Interviewer: The target is an antibiotic biosynthesis monooxygenase family protein from Acetobacter sp.

Target sequence: MFVVMNRFKVIPDREQAFRSRWLDREITLKGVPGFMSIRFMKEDSHADHVPYASETQWVSRTAYENWRVSDAFRSAHKDVGTGEPLTLEKRETRFYDILKTVE

Starting minibinder: SYDNFSKKFKKLIKELEKLLKNSKDDELDDKKALKILDEMLNENPNEGMQDQFDQVASPLLSPSKKKEILRELISIVKSQ

Backbone model:
């Protein structure tokens, strides 16, 4: 199984706009081949930003990569260059292979 | 609006337009396109534009498809 972690430095006065945009994107994940789950998380606030993260779990890296280049993904994420920035910098993305799960 | 983007950002858009105009339909200088996009993201962090950066960086897409993505980006930005 494959995990994608995204981390965002959200501008404090723009949390509501950020959460709203994220919810619109979450809806498009249901039914995507190989998608398993998503967790949207908030850390404690800092003076200059509010740290958010999303954890997305996939059956494989290939399932994730196919989705990221799909027309369906591009149609659902057409907010290129619109409005004021919601984050202080580019999102950070990290990839993980799950080596072990303990339940 | 487009007028509210920085002078540097607008220059990068023109560089991207020139890159697309000067290439054959089935060719793209991916390295140069990605450098321009990265500089654009440094000027104006935007999740949608970063998504398109990731698509242009992908080996799964053809040069023709990558150019289509970049033309859509330019069109959206300039229509602000």
């Amino acid at each position: 199984m494959f995990v994608v972690m995204n981390r965002f430095k959200v501008i404090p006065d723009r949390e509501q706009a950020f959460r709203s945009r994220w919810l619109d994107r979450e809806i498009t994940l249901k039914g995507v081949p190989g998608f398993m789950s998503i967790r949207f998380m908030k850390e404690d606030s800092h003076a200059d930003h509010v740290p958010y993260a999303s954890e997305t779990q996939w059956v494989s890296r290939t399932a994730y990569e196919n989705w990221r280049v799909s027309d369906a993904f591009r149609s659902a994420h057409k907010d290129v260059g619109t409005g004021e920035p919601l984050t202080l910098e580019k999102r950070e993305t990290r990839f993980y292979d799950i080596l072990k799960t303990v339940e | 609006s487009y007028d509210n983007f920085s002078k540097k950002f607008k220059k990068l858009i023109k560089e991207l337009e020139k890159l697309l105009k000067n290439s054959k339909d089935d060719e793209l200088d991916d390295k140069k396109a990605l450098k321009i996009l990265d500089e654009m993201l440094n000027e104006n962090p935007n999740e949608g534009m970063q998504d398109q950066f990731d698509q242009v960086a992908s080996p799964l897409l053809s040069p023709s498809k990558k150019k289509e993505i970049l033309r859509e980006l330019i069109s959206i930005v300039k229509s602000q």

Designer: Every structure and binding outcome here is computed, not measured.

Interviewer: The first design carries N42D and Q80S. The binder's Asn42 grazes the target's Lys90, and its Gln80 rests against the target's Thr82. Is this predicted to be a poorer binder than the start?

Designer: No, an equivalent one. Asp42 forms a salt bridge with Lys90 and Ser80 keeps the Thr82 contact, without evident benefit. The start remains the running best.

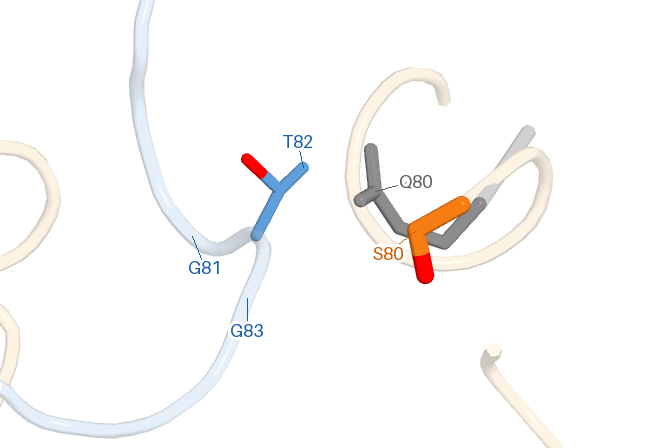
Q80S near the target's Gly81, Thr82 and Gly83, with the old side chain gray, the new one orange and target residues blue. Each close-up shows one of several predicted models, with close polar atoms joined by dashes; the text follows the consensus of the predictions, so the two can differ.

Interviewer: Next come N46D, E47Q and A57K. Asn46 hydrogen-bonds to the target's Gly81 backbone, Glu47 meets its Phe8, Arg25 and Arg91, and Ala57 has no steady partner. Is predicted binding worse?

Designer: No, better, and all three carry forward. Asp46 keeps the hydrogen bond, touches the target's Val80 and pairs with its Arg21, which may outweigh Gln47 giving up the Arg25 salt bridge. Lys57 makes no lasting contact.

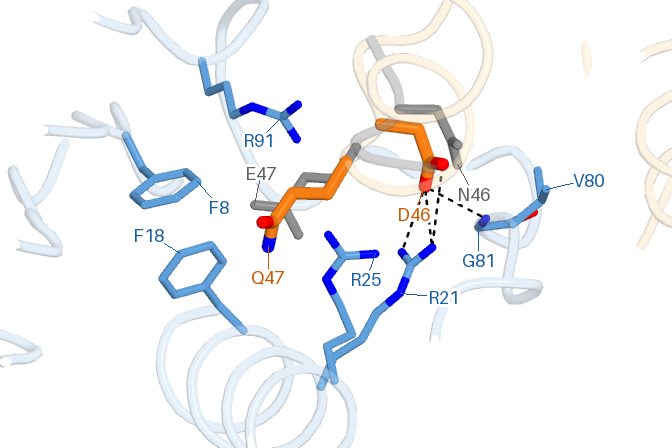
E47Q and N46D with the target's Phe8, Arg21, Arg25, Gly81 and Arg91.

Interviewer: Suppose the running best acquires M49I and Q55M. Met49 has no steady contact, and Gln55 hydrogen-bonds to the target's Arg68 backbone. Which way would predicted binding move?

Designer: Upward, so both stay. Ile49 reaches the target's Val80, and Met55 lies against its Phe73 and Arg74. Burying more nonpolar surface probably repays the lost hydrogen bond, though neither mutation can be credited alone.

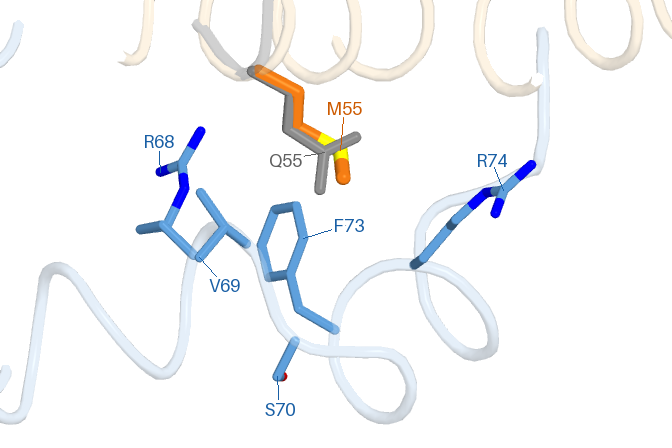
Q55M beside the target's Arg68, Phe73 and Arg74.

Interviewer: Consider N44F, P45N and D46I. Asn44 bonds to the target's Gly83 backbone, Pro45 touches its Pro85, Glu89 and Lys90, and Asp46 holds its Arg21, Val80 and Gly81. Is modelled binding gained or reduced?

Designer: Greatly reduced. Phe44 finds no partner, Asn45 keeps only Pro85, and Ile46 only Val80. Hydrophobic side chains cannot replace the polar bonds that seem to anchor this binder loop.

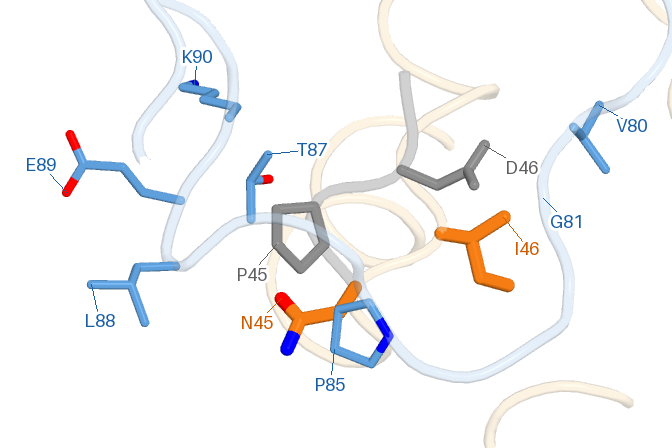
P45N and D46I with the target's Val80, Gly81, Pro85, Glu89 and Lys90.

Interviewer: Now N4K, M55I and E68K. Asn4 contacts the target's Thr82 and Gly83, Met55 its Phe73 and Arg74, and Glu68 pairs with that arginine. Is predicted binding preserved, improved or reduced?

Designer: Reduced. Lys4 gains a salt bridge to the target's Glu84, but Ile55 only brushes Arg68 and Arg74, and Lys68 has no partner. Shorter reach at 55 and reversed charge at 68 are plausible costs.

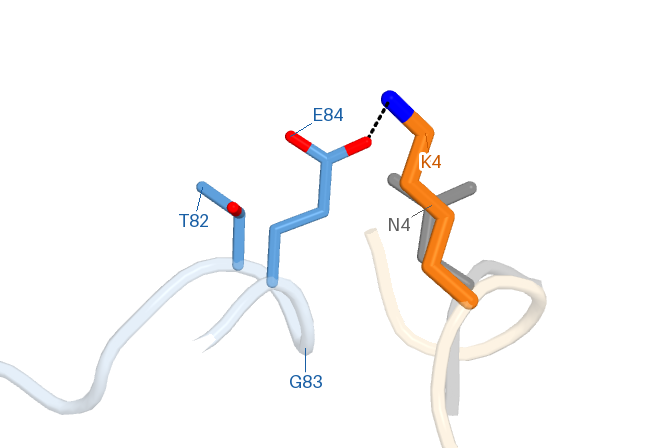
N4K near the target's Thr82, Gly83 and Glu84.

Interviewer: Take F5T, D46F and E72Q. Phe5 leans on the target's Thr82 and Gly83, Asp46 pairs with its Arg21, and Glu72 with its Arg74 and Lys78. Could they tighten the predicted hold?

Designer: No, it is far looser. Thr5 loses contact, Phe46 spreads along the target's Gly81 loop, and Gln72 only hydrogen-bonds to Arg74. The new aromatic contact apparently cannot offset the missing salt bridges.

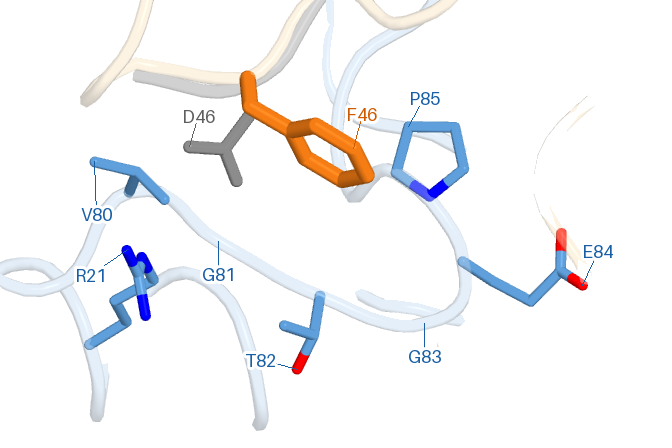
D46F with the target's Arg21, Gly81, Thr82, Gly83 and Pro85.

Interviewer: What about G48H, L60F and E72W? Gly48 skims the target's Arg21, Arg25, His77 and Asp79, Leu60 touches its Glu65 and Val69, and Glu72 pairs with its Arg74 and Lys78. Is this a poorer binder in the model?

Designer: Yes, far poorer, with no reliable placement on the target. Histidine may not fit the space around glycine, but without trustworthy contacts that is a guess.

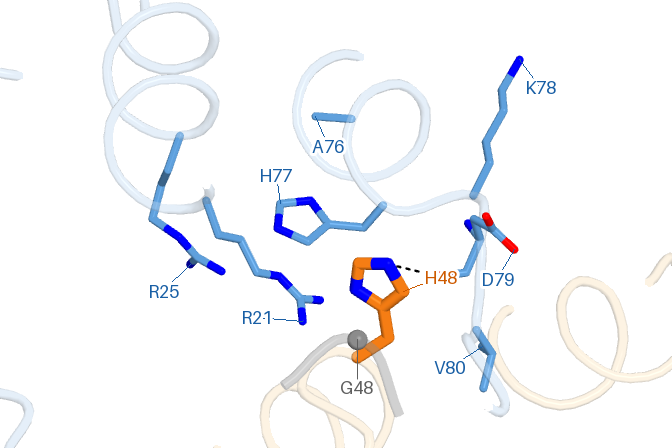
G48H near the target's Arg21, Arg25, His77 and Asp79.

Interviewer: Then N44H and Q52Y. Asn44 and Gln52 hydrogen-bond to the target's backbone at Gly83 and His77, respectively. Is the design expected to bind worse?

Designer: No, better, and it becomes the running best. His44 bonds to the backbone at both Gly81 and Gly83 and touches the target's Pro85. Tyr52 settles against His77, which also gains a hydrogen bond from the binder's Asp51. Rings that add packing while retaining polar groups may suit this loop.

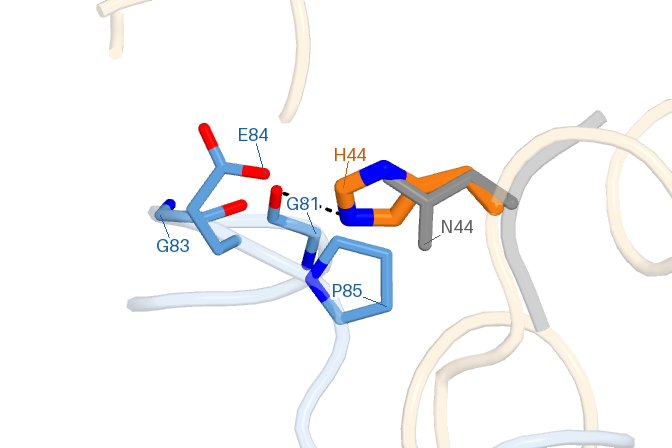
N44H with the target's Gly81, Gly83 and Pro85.

Interviewer: Imagine adding D46A and D51N. Asp46 holds the target's Arg21 and Gly81, while Asp51 pairs with its Arg68 and Arg91 and contacts its Phe73 and His77. Where would predicted binding go?

Designer: Downward. Ala46 merely touches Gly81, and Asn51 trades salt bridges for hydrogen bonds and loses His77. Removing negative charges from an arginine-rich surface is the likely cost.

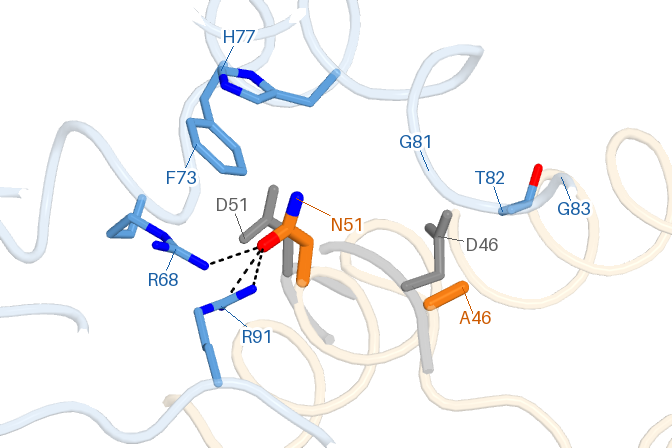
D51N and D46A with the target's Arg68, Phe73, His77, Gly81 and Arg91.

Interviewer: With D54E and E72L, Asp54 starts out paired with the target's Arg68 and Arg91, and Glu72 with its Arg74. Is predicted binding gained or reduced?

Designer: Sharply reduced. Glu54 keeps both salt bridges, while Leu72 has no steady contact. The lost charge is a suspect, though the longer Glu54 could also disturb the fit.

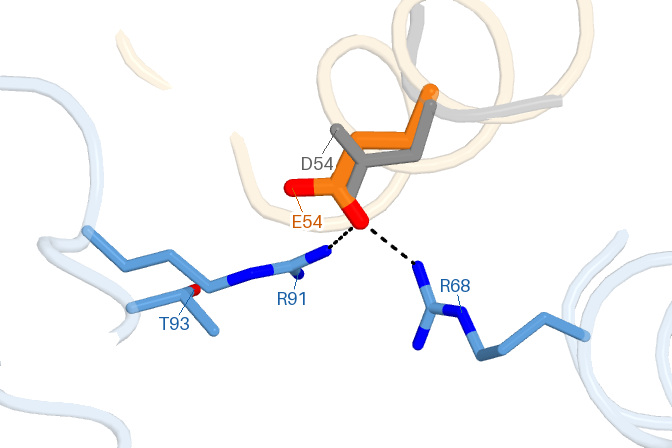
D54E beside the target's Arg68 and Arg91.

Interviewer: Next are F5L and D51P. Phe5 touches the target's Gly81, and Asp51 bridges its Arg68 and Arg91. Is modelled binding preserved, improved or reduced?

Designer: Heavily reduced. Leu5 still touches Gly81. Pro51 meets the target's Phe73, Arg74 and His77 but forms no salt bridges, and proline may strain the helix. The binder's His44 also loses its contacts.

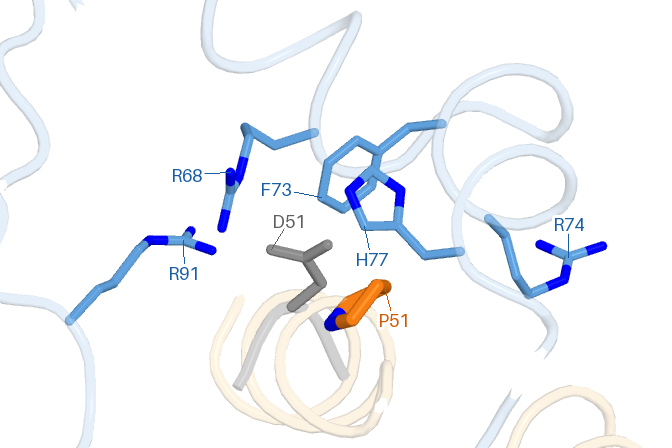
D51P among the target's Arg68, Phe73, Arg74, His77 and Arg91.

Interviewer: Could D51N with L60K give a tighter predicted hold? Asp51 has those same arginine partners, and Leu60 lies against the target's Glu65 and Val69.

Designer: No, a much looser one. Lys60 keeps those contacts and adds a hydrogen bond to the target's Asn66. Asn51 again makes hydrogen bonds in place of salt bridges, suggesting that the charge matters beyond the shape.

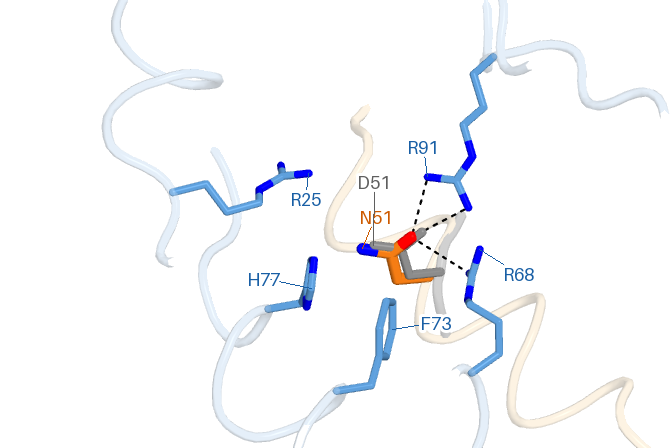
D51N with the target's Arg68, Phe73, His77 and Arg91.

Interviewer: D51P and D54F replace two aspartates that share the target's Arg68 and Arg91. Is that variant predicted to be a poorer binder?

Designer: Yes, much poorer, and the model cannot dock it convincingly. Both arginines presumably lose their compensating charges at once.

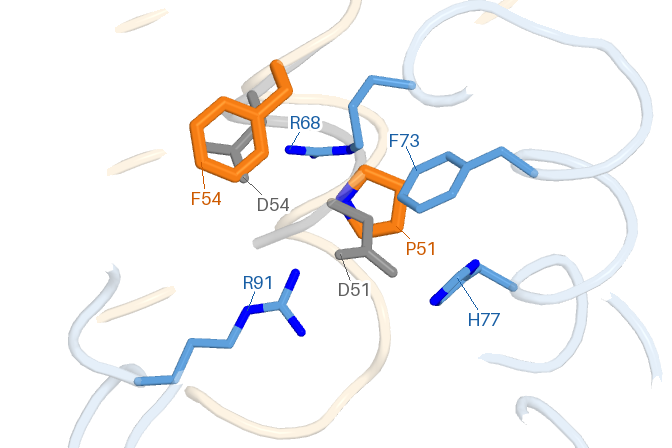
D51P and D54F near the target's Arg68, Phe73, His77 and Arg91.

Interviewer: Is predicted binding worse after D51W and I76F? Asp51 pairs with those arginines, and Ile76 touches the target's Val80.

Designer: Yes, far worse. Trp51 contacts the target's Arg25, Phe73 and His77, and Phe76 reaches its Lys78 as well as Val80. Extra bulk seems a poor substitute for the carboxylate at 51.

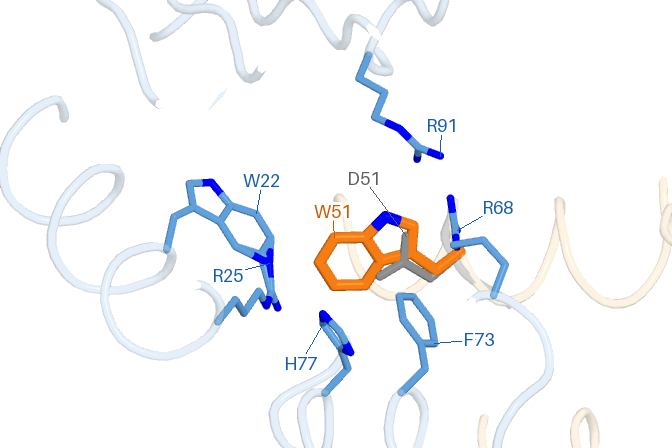
D51W among the target's Arg25, Arg68, Phe73, His77 and Arg91.

Interviewer: Suppose we add Q50M, L60F and K65S. Gln50 lies along the target's Lys90 and Arg91, bonding to the latter's backbone. Leu60 touches its Glu65 and Val69, and Lys65 sits near its like-charged Arg74. Which way does the prediction move?

Designer: Steeply downward. Met50 keeps the packing without the hydrogen bond, Phe60 loses Val69, and Ser65 has no partner. Those losses, and Asp51 and Tyr52 leaving the target's His77, probably outweigh any relief from repulsion.

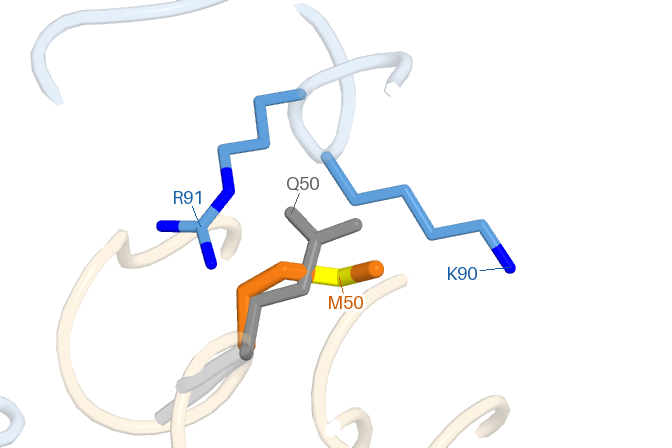
Q50M beside the target's Lys90 and Arg91.

Interviewer: With L41A and I76H, Leu41 begins just within reach of the target's Lys90, and Ile76 against its Val80. Is expected binding gained or reduced?

Designer: Strongly reduced. Ala41 touches Lys90, while His76 leaves Val80 and bonds to the target's Lys78 backbone. Asp51 and Tyr52 again lose His77, so the binder may sit differently, though these contacts don't fully explain so large a drop.

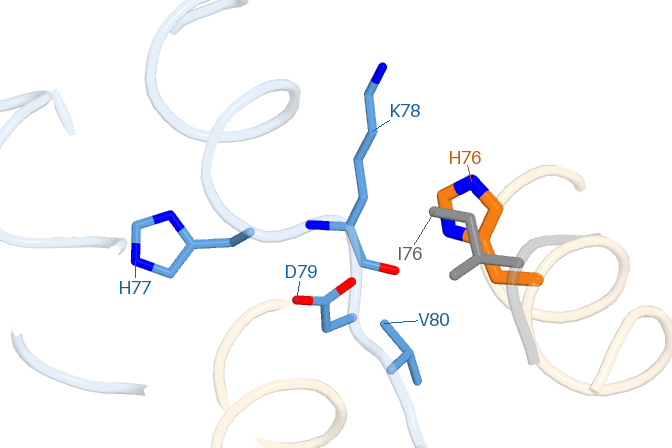
I76H with the target's His77, Lys78 and Val80.

Interviewer: Consider D46E and Q47E. Asp46 holds the target's Arg21 and Gly81, while Gln47 touches its Phe8 and bonds through the backbone to its Arg91. Is predicted binding preserved, improved or reduced?

Designer: Reduced. Glu46 keeps its partners, and Glu47 gains salt bridges to the target's Arg25 and Arg91 but loses Phe8. The binder's Phe5 and His44 let go of Gly81, so added charge may come at the expense of fit.

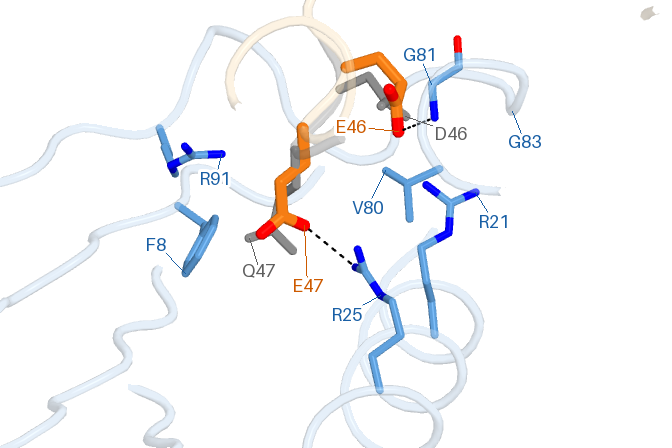
Q47E and D46E with the target's Phe8, Arg21, Arg25, Gly81 and Arg91.

Interviewer: Which design is best overall?

Designer: The one combining N44H, N46D, E47Q, M49I, Q52Y, Q55M and A57K. It has a confidently modelled interface and is predicted to bind far better than the start.

Final sequence: SYDNFSKKFKKLIKELEKLLKNSKDDELDDKKALKILDEMLNEHPDQGIQDYFDMVKSPLLSPSKKKEILRELISIVKSQ

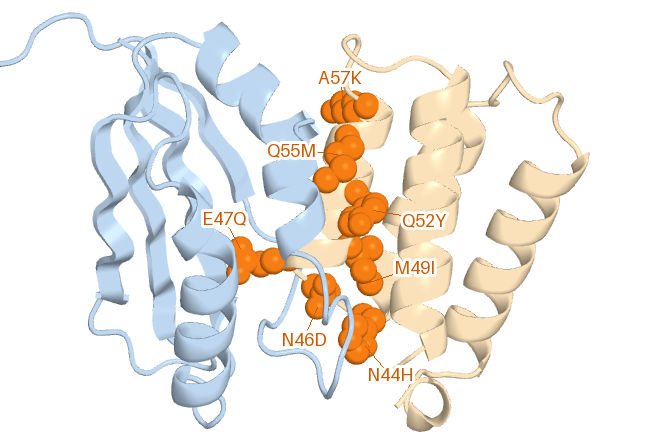
The whole final complex, with the target pale blue, the binder pale orange and side chains that differ from the start as orange spheres.

Interviewer: What does this target want from a binder?

Designer: The predictions favor well-placed acids: Asp51 and Asp54 facing the target's Arg68 and Arg91, Asp46 facing its Arg21, and Glu68 and Glu72 facing its Arg74. They favor hydrogen bonds to exposed target backbone, from His44 at Gly81 and Gly83 and from Gln50 at Arg91. Packing completes the interface, with the binder's Tyr52 on His77, Met55 on Phe73, Leu60 on Val69 and Ile76 on Val80.

They disfavor removing those acids, especially Asp51, putting proline at 51 and possibly crowding Gly48. Extra salt bridges do not guarantee a gain. Since mutations always come in groups, each single-position preference remains an inference.